Q: The target is a DUF5615 domain-containing protein: MIKFLADENFNNQIVRGILRQNPDIDLVRVQDVNLSGFDDPTVLDWAAKQERIVLTHDVATMITFAYQRIQVGLSMPGLFEVSRRVPVGLAIEEIILIAECSLEGEWEGQVRFLPLR

The starting antibody Fv, numbered sequentially along each chain, is: VH: QVQLVQSGAEVKKPGSSVKVSCKASGGSFSEYPISWVRQAPGQGLEWMGGILPLADVTNYAQKFQGRVTITADESTSTAYMELSSLRSEDTAVYYCARNGFGIIGGHITPDDSSFIWGQGTTVTVSS VL: QSALTQPASVSASPGQSITISCTGTSSDIGGNNSVSWYQQHPGKAPKLLIFDVSKRASGVSHRFSGSKSGNTASLTISGLQAEDEADYYCSSFIPDLKIVFGTGTKVTVL

Predicted complex (target, then binder):
Amino acid sequence: MIKFLADENFNNQIVRGILRQNPDIDLVRVQDVNLSGFDDPTVLDWAAKQERIVLTHDVATMITFAYQRIQVGLSMPGLFEVSRRVPVGLAIEEIILIAECSLEGEWEGQVRFLPLR
Amino acid sequence: QVQLVQSGAEVKKPGSSVKVSCKASGGSFSEYPISWVRQAPGQGLEWMGGILPLADVTNYAQKFQGRVTITADESTSTAYMELSSLRSEDTAVYYCARNGFGIIGGHITPDDSSFIWGQGTTVTVSS
Amino acid sequence: QSALTQPASVSASPGQSITISCTGTSSDIGGNNSVSWYQQHPGKAPKLLIFDVSKRASGVSHRFSGSKSGNTASLTISGLQAEDEADYYCSSFIPDLKIVFGTGTKVTVL
């Protein structure tokens, strides 16, 4: 099952909803792993070493650093953006489906905007 | 290949607004950041702002914050830049451009198709 | 965000080599590989020469090459030809979808 890291500003209602519906999903928050206040390159590097997909509401800054990792041949397991306009219930359902149905490494080098089209 | 085709030249009075269009034809639109860049006569290139339609993310240069609005219409593959409260120093050629990367099939990749310029739109502001 | 610094002009004779510098900071050049070079002839839109520091765009002559050292990117034009007389701009794609352009360099072929 694929693993996630929610960035510091990711909506806690979504995090709690995911874990309530499927407590076997491995999802941690930046604040849970002592990365609060760290810059995006550090967060992305930690996520890559942990083989975690990053969840964010604000991809614009992170996408540049994700690209920089790819440019130099470093791993980027995945970066998922959920718009703040997406209903919480839909975000929860979509992330659970991805967690249960994805193969390991499926999202390497990818940036996706949830819900998937 | 993909082309960025801009709307025609405009002559405007001080205090008015201008809206320039930029249509992507022959390929993908929403997966590429689109920048608006201007060039006053005899001057260099100046970034005004950009949009990534796929993410619905827009950002502006500080200098233009409050006067510029950048939007996109995915159904027509068209980006727009509107500049308000025009002054004579806004006389310039306005370009739309891709000058970064694309998110192709979810993958972040640069290639030649990630770097395309529109033909430019001359905006003249005179009293 | 300050513009990237380029020399205002460079001139040389046909067949010579020139190098155009593009100096920024650790955040826009030093630690960033999203550096591009554009050629602009009068009345035309800019044309991509180099992206990702050193990658040549399709159809661009091998006389054009790019490199980076520290906070300075460089464009080298070898075997200078009359059609190379143009303005040249570097750029860096930085966080939040922003682009920083260089101040521009006019190349004159003597």

A: Every structure and binding outcome here is a computed prediction, not a measurement.

Q: Does VH I103T/G106L/I108F give better affinity than the starting design has?

A: No, predicted affinity is far poorer. Originally, VH Ile103 rests on target Ile63 and Phe113, VH Gly106 forms a backbone hydrogen bond with target Val111, and VH Ile108 nestles among target Ala66, Tyr67, Ile70 and Val111. The mutations may disrupt CDR-H3's fit against this hydrophobic patch, but the variant has no reliable pose, and none can be blamed individually.

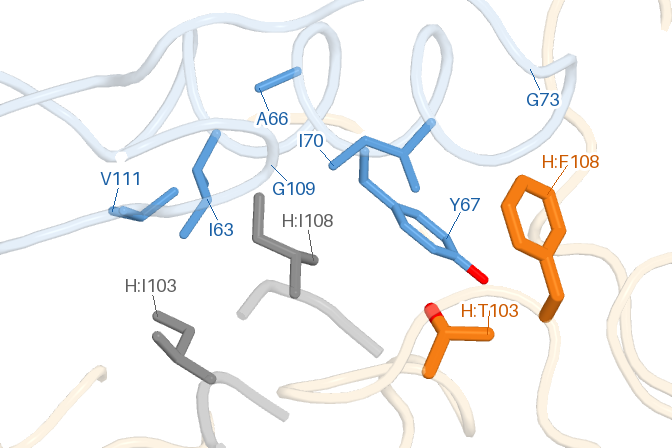
VH I108F and I103T are overlaid on the earlier pose near target Ile63, Tyr67 and Val111, with old side chains gray, new ones orange and target residues blue. These views use one predicted model apiece and draw its polar contacts as dashes; the text counts only contacts that most of the models share.

Q: What does VH I108Y alone do to binding?

A: It severely impairs predicted binding. Tyrosine replaces the isoleucine lying against target Ala66, Tyr67, Ile70 and Val111, and the binder can no longer be placed with confidence. That spot may depend on isoleucine's particular shape.

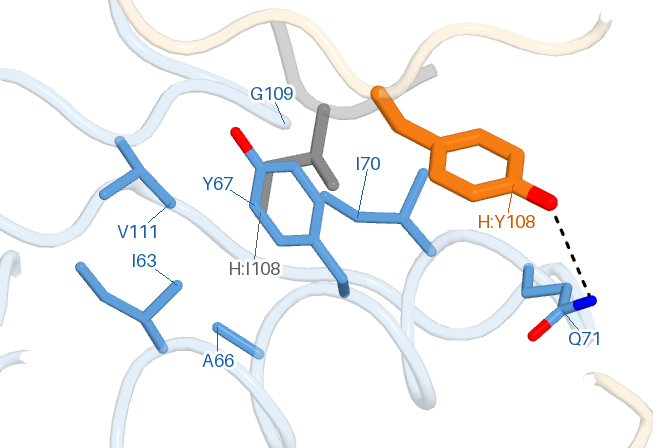
VH I108Y is shown among target Ala66, Tyr67, Ile70 and Val111.

Q: Does VL N32F reduce the binder's hold on the target?

A: No, the predicted hold becomes firmer, making this design the current lead. In CDR-L1, VL Asn32 hydrogen-bonds to target Gln68, whereas phenylalanine lies against target Thr64 and Phe65. The backbone of VL Gly31 picks up a bond to that glutamine, although VH Ile108 loses touch with target Ile70. The gain plausibly comes from covering nonpolar surface while the glutamine keeps a partner.

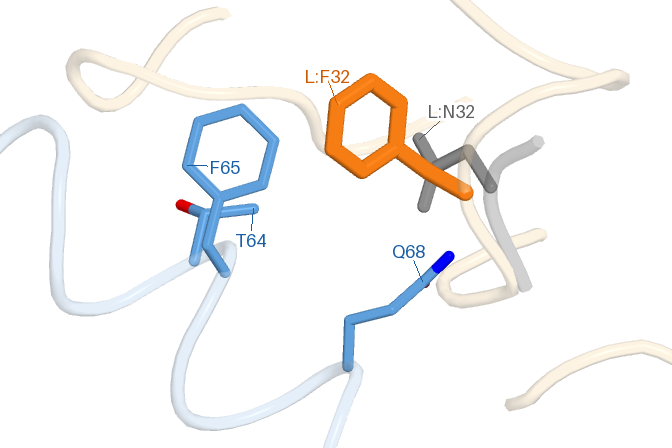
VL N32F appears beside target Thr64, Phe65 and Gln68.

Q: Does adding VH D56A/I108L and VL P95V strengthen the hold?

A: No, modelled binding gets much weaker, with no dependable pose. In the current lead, VH Asp56 forms a salt bridge with target Arg85, VH Ile108 contacts target Tyr67 and Val111, and VL Pro95 sits against target Thr64 and Phe65. Alanine removes the charge, leucine branches differently, and valine lacks proline's rigid ring. Any of these could matter.

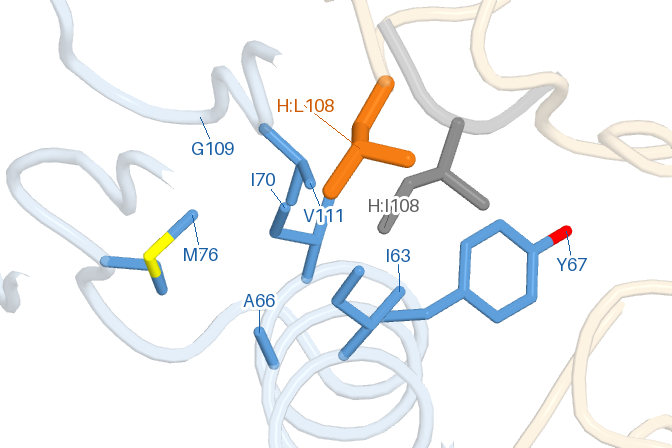
VH I108L is drawn with target Ile63, Ala66, Tyr67 and Val111.

Q: True or false: with VH L54I, the binder no longer binds as well as the current lead.

A: False; it is predicted to bind about as well. Both side chains at this CDR-H2 position lean on target Phe113, suggesting that the ring accepts either hydrophobic shape. The mutation is not carried forward here.

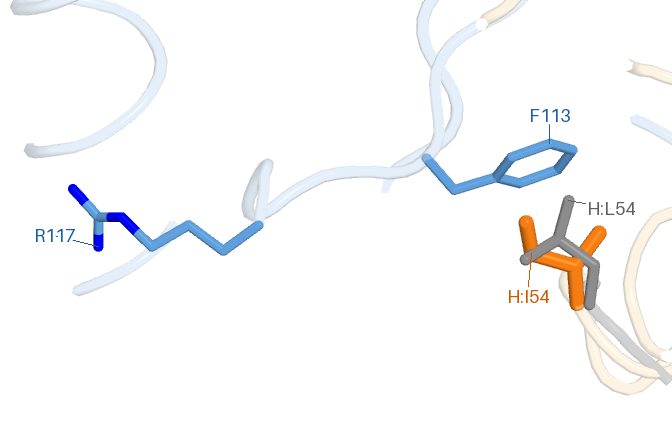
VH L54I is shown near target Phe113 and Arg117.

Q: If VL G31P/F93H/P95R were built, would it beat the current lead?

A: Probably not; it is expected to fall far short. Before the mutations, the VL Gly31 backbone bonds to target Gln68, VL Phe93 grazes target Thr64, and VL Pro95 covers target Thr64 and Phe65. A new proline could constrain CDR-L1, and arginine brings charge to a largely nonpolar contact, but the new pose is too uncertain to tell.

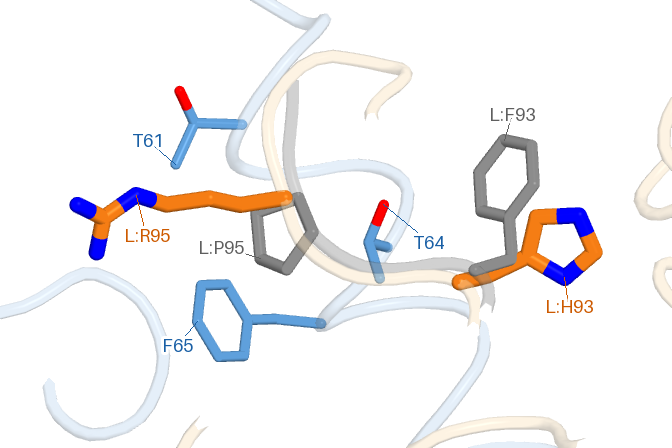
VL P95R and F93H are laid onto the earlier pose beside target Thr61, Thr64 and Phe65.

Q: Does VL N33S give better affinity than the current lead has?

A: No, predicted affinity is poorer. VL Asn33 hydrogen-bonds to target Gln71 through the backbone. Serine keeps that bond and adds bonds to target Gln68, while VH Ile108 regains target Ile70. These apparent gains do not explain the decline.

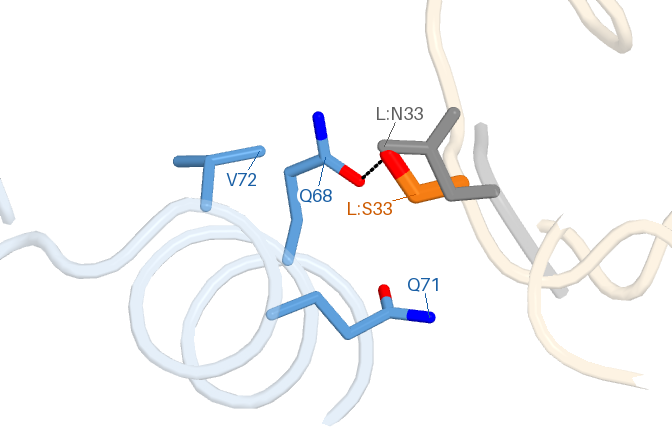
VL N33S appears with target Gln68, Gln71 and Val72.

Q: Explain what VL G31K does to binding.

A: It greatly impairs predicted binding. The backbone bond to target Gln68 survives and VH Ile108 again reaches target Ile70, so the contacts offer no clear cause. Glycine allows backbone angles that other residues find costly, and CDR-L1 may need that freedom.

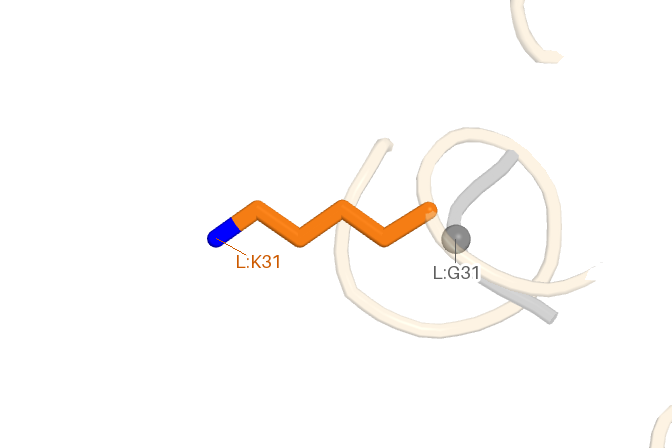
VL G31K is shown with no target residue close enough to draw.

Q: Does VH A55I/I103M with VL D96I loosen the hold?

A: Yes, the predicted hold is sharply reduced. In the current lead, VH Ala55 and VH Ile103 share target Phe113, the latter also touches target Ile63, and VL Asp96 hydrogen-bonds to target Thr61. Bulkier or longer side chains might crowd the phenylalanine, but no trustworthy pose emerges to separate the effects.

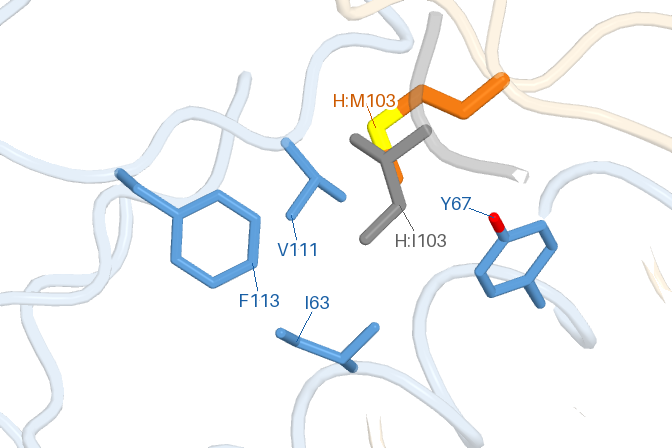
VH I103M is drawn near target Ile63, Tyr67, Val111 and Phe113.

Q: Does VH A55G/P110V with VL D96G strengthen binding?

A: Yes, predicted binding strengthens, and this design becomes the current lead. In CDR-L3, VL Gly96 trades aspartate's bond to target Thr61 for a backbone-to-backbone bond with target Ala60. VH Val110 rests on target Tyr67 as proline does. VH Gly55 only brushes target Phe113, but VH Leu52 now meets that ring, and VH Leu54 gains a backbone bond to target Arg117. Meanwhile, VH Ile103 loses target Ile63. The glycines may let the loops settle differently, though no single mutation can take the credit.

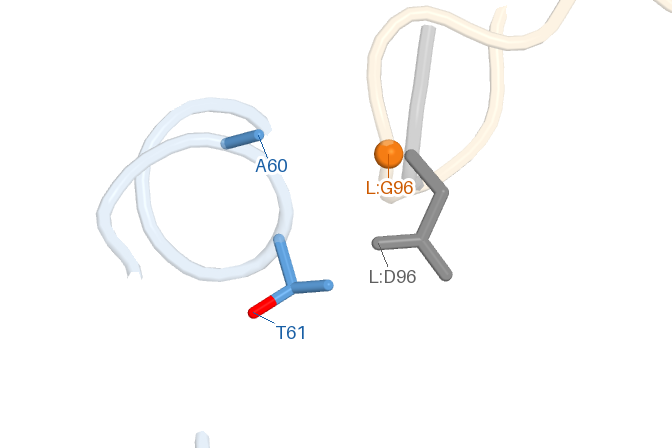
VL D96G is shown beside target Ala60 and Thr61.

Q: True or false: with VH H107K, the binder no longer matches the current lead.

A: True, it is predicted to bind less well. Lysine lies against target Gln110 just as histidine does, but other contacts shift. VH Ile103 swaps target Phe113 for Ile63, VH Ile108 gains target Ile70, and VH Leu54 loses its bond to target Arg117. The compact ring may position CDR-H3 better than a flexible, charged chain.

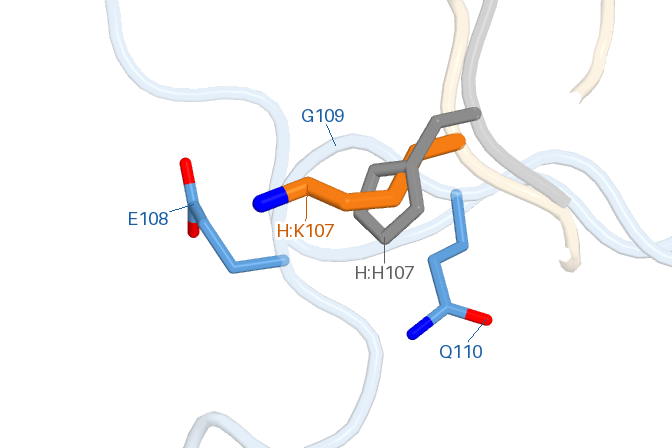
VH H107K appears next to target Glu108, Gly109 and Gln110.

Q: Would a design with VH L54I/V57E and VL N33S beat the current lead?

A: Most likely, yes; it is predicted to bind better and takes over as the current lead. VH Val57 touches only target Ala60, while glutamate also reaches target Asp58, Val59 and Glu81 and hydrogen-bonds to the backbone of target Val59 and Ala60. The nearby acids may repel it, however.

VH Ile54 keeps target Phe113 but drops the bond to target Arg117, and VL Ser33 bonds to target Gln71 in place of the earlier backbone link. Elsewhere, VH Asp56 adds a bond to target Ser83 and packing against target Arg85, and VH Ile108 gains target Ile63. On an earlier lead, VH L54I alone is neutral and VL N33S harmful, so the benefit could come from the glutamate or from the combination.

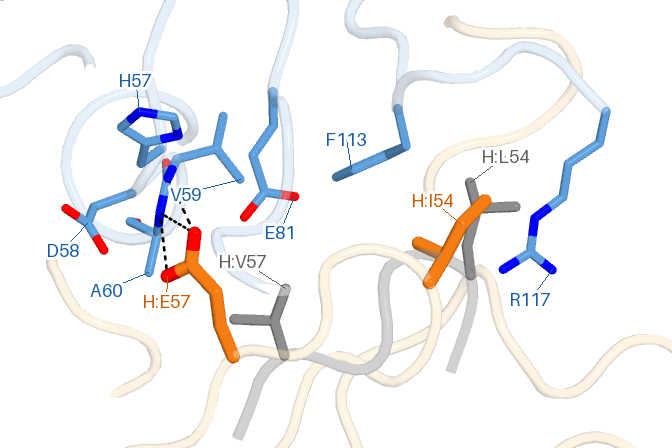
VH V57E and L54I are drawn with target Asp58, Val59, Ala60, Glu81 and Phe113.

Q: Does VH I103W improve affinity over the current lead?

A: No, computed affinity is far poorer. VH Ile103 now sits on target Val111 and Phe113, whereas tryptophan meets target Ile63 and Phe113. VL Asp52 gains a bond to target Gln71, but VH Asp56 loses its bond to target Ser83, and VH Glu57 loses packing against target Val59 and Glu81. The large ring may disturb how neighboring CDR-H2 sits.

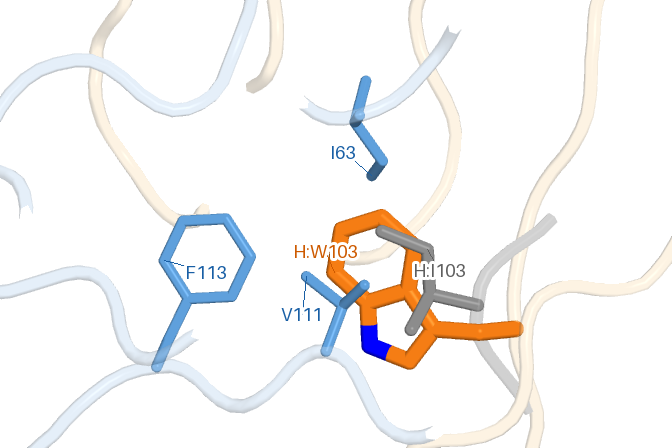
VH I103W is shown against target Ile63, Val111 and Phe113.

Q: What does VL F32Y do to binding?

A: It leaves predicted binding essentially unchanged. Either ring covers target Thr64, Phe65 and Gln68, and the hydroxyl seems to add nothing. Phenylalanine stays.

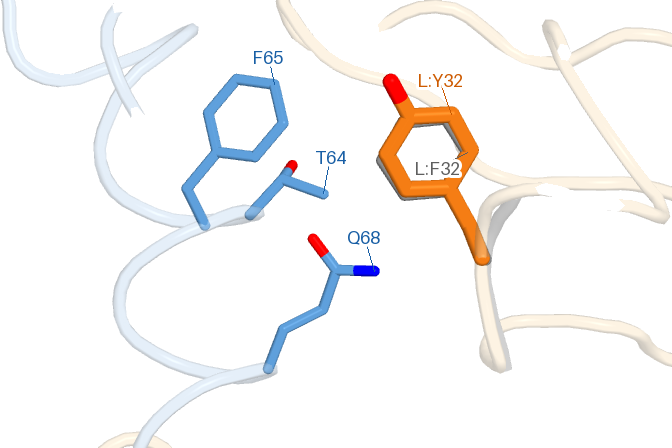
VL F32Y appears beside target Thr64, Phe65 and Gln68.

Q: Does the reversion VH E57V reduce the hold?

A: No, the modelled hold is about the same. Valine touches target Asp58 and Ala60 without glutamate's hydrogen bonds, while VH Ile103 loses target Val111 and VH Ile108 loses target Ala66. Relief from charge repulsion may offset these losses. Glutamate stays, but it seems unlikely to explain the earlier gain alone.

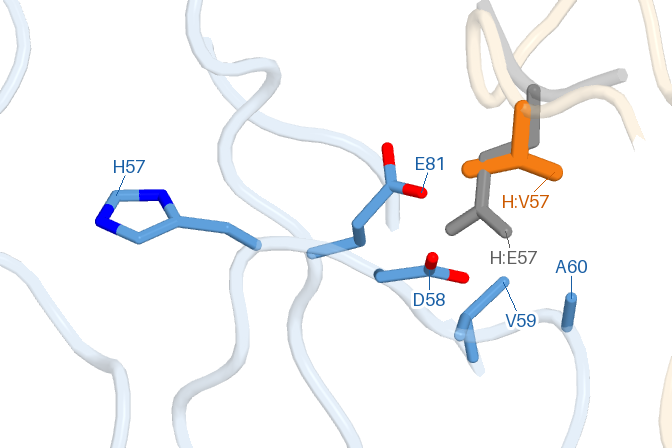
VH E57V is drawn near target Asp58, Val59, Ala60 and Glu81.

Q: Does VH D56S with VL I94L/L97R strengthen the hold?

A: No, predicted binding gets far weaker, and the pose is unresolved. Serine cannot reproduce the salt bridge from VH Asp56 to target Arg85. In the current lead, VL Ile94 only skims target Thr64, while VL Leu97 rests on target Ala60, where arginine may fit poorly. Losing the acid is a plausible cause, but it is not isolated.

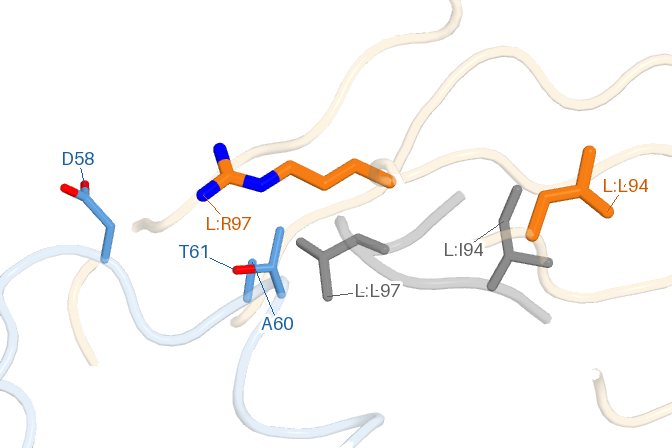
VL L97R and I94L are overlaid on the earlier pose near target Asp58, Ala60 and Thr61.

Q: True or false: with VL G96H, the binder falls behind the current lead.

A: False; it is expected to bind about as well. VL Gly96 now makes only glancing contact with target Ala60 and Thr61. Histidine forms a backbone bond with the former and lies against the latter. In possible compensation, VL Gly31 loses its bond to target Gln68 and VL Pro95 loses contact with target Thr61. Glycine stays.

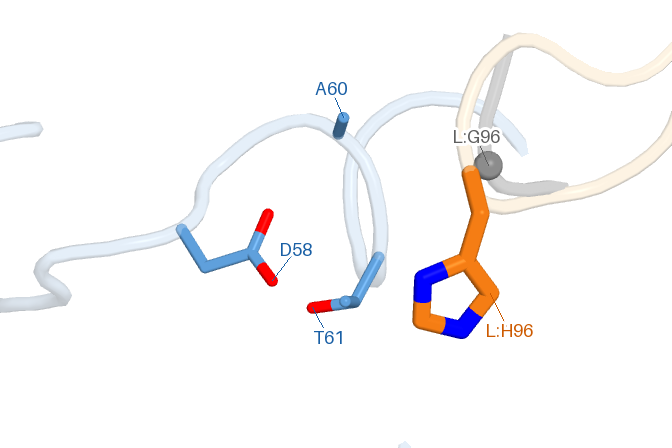
VL G96H is shown with target Asp58, Ala60 and Thr61.

Q: Which design is best overall?

A: The one carrying VH L54I/A55G/V57E/P110V and VL N32F/N33S/D96G, predicted to bind far better than the start through a confidently modelled interface: VH: QVQLVQSGAEVKKPGSSVKVSCKASGGSFSEYPISWVRQAPGQGLEWMGGILPIGDETNYAQKFQGRVTITADESTSTAYMELSSLRSEDTAVYYCARNGFGIIGGHITVDDSSFIWGQGTTVTVSS VL: QSALTQPASVSASPGQSITISCTGTSSDIGGFSSVSWYQQHPGKAPKLLIFDVSKRASGVSHRFSGSKSGNTASLTISGLQAEDEADYYCSSFIPGLKIVFGTGTKVTVL

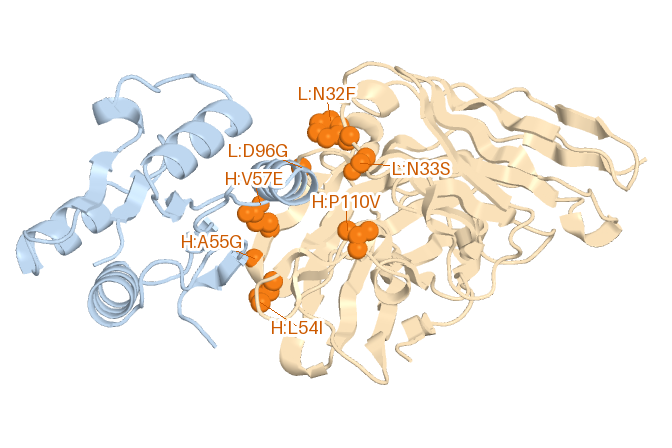
The whole final complex shows the target in pale blue and the binder in pale orange, with side chains that differ from the start as orange spheres.

Q: What does this target want from a binder?

A: The predictions favor closely fitted hydrophobic side chains over target Ile63, Ala66, Tyr67, Val111 and Phe113. CDR-H3 supplies VH Phe101, Ile103, Ile108 and Val110, helped in CDR-H2 by VH Leu52 and leucine or isoleucine at VH position 54. VH Gly105 and Gly106 add backbone bonds to target Arg112 and Val111, and VH His107 is preferred over lysine against target Gln110.

They also favor an aromatic ring at VL position 32, alongside VL Pro95, over target Thr64 and Phe65. Polar contacts complete the interface: VH Asp56 with target Arg85, VH Glu74 with target Arg117, and VL Gly31, Ser33 and Asp52 with target Gln68, Gln71 and Tyr67, respectively. VH position 57 accepts glutamate or valine, and VL position 96 glycine or histidine.

The predictions disfavor large aromatics at VH positions 103 and 108 and replacing VL Gly31. Removing VH Asp56 or VL Pro95 also looks risky, though that evidence comes only from combined mutations.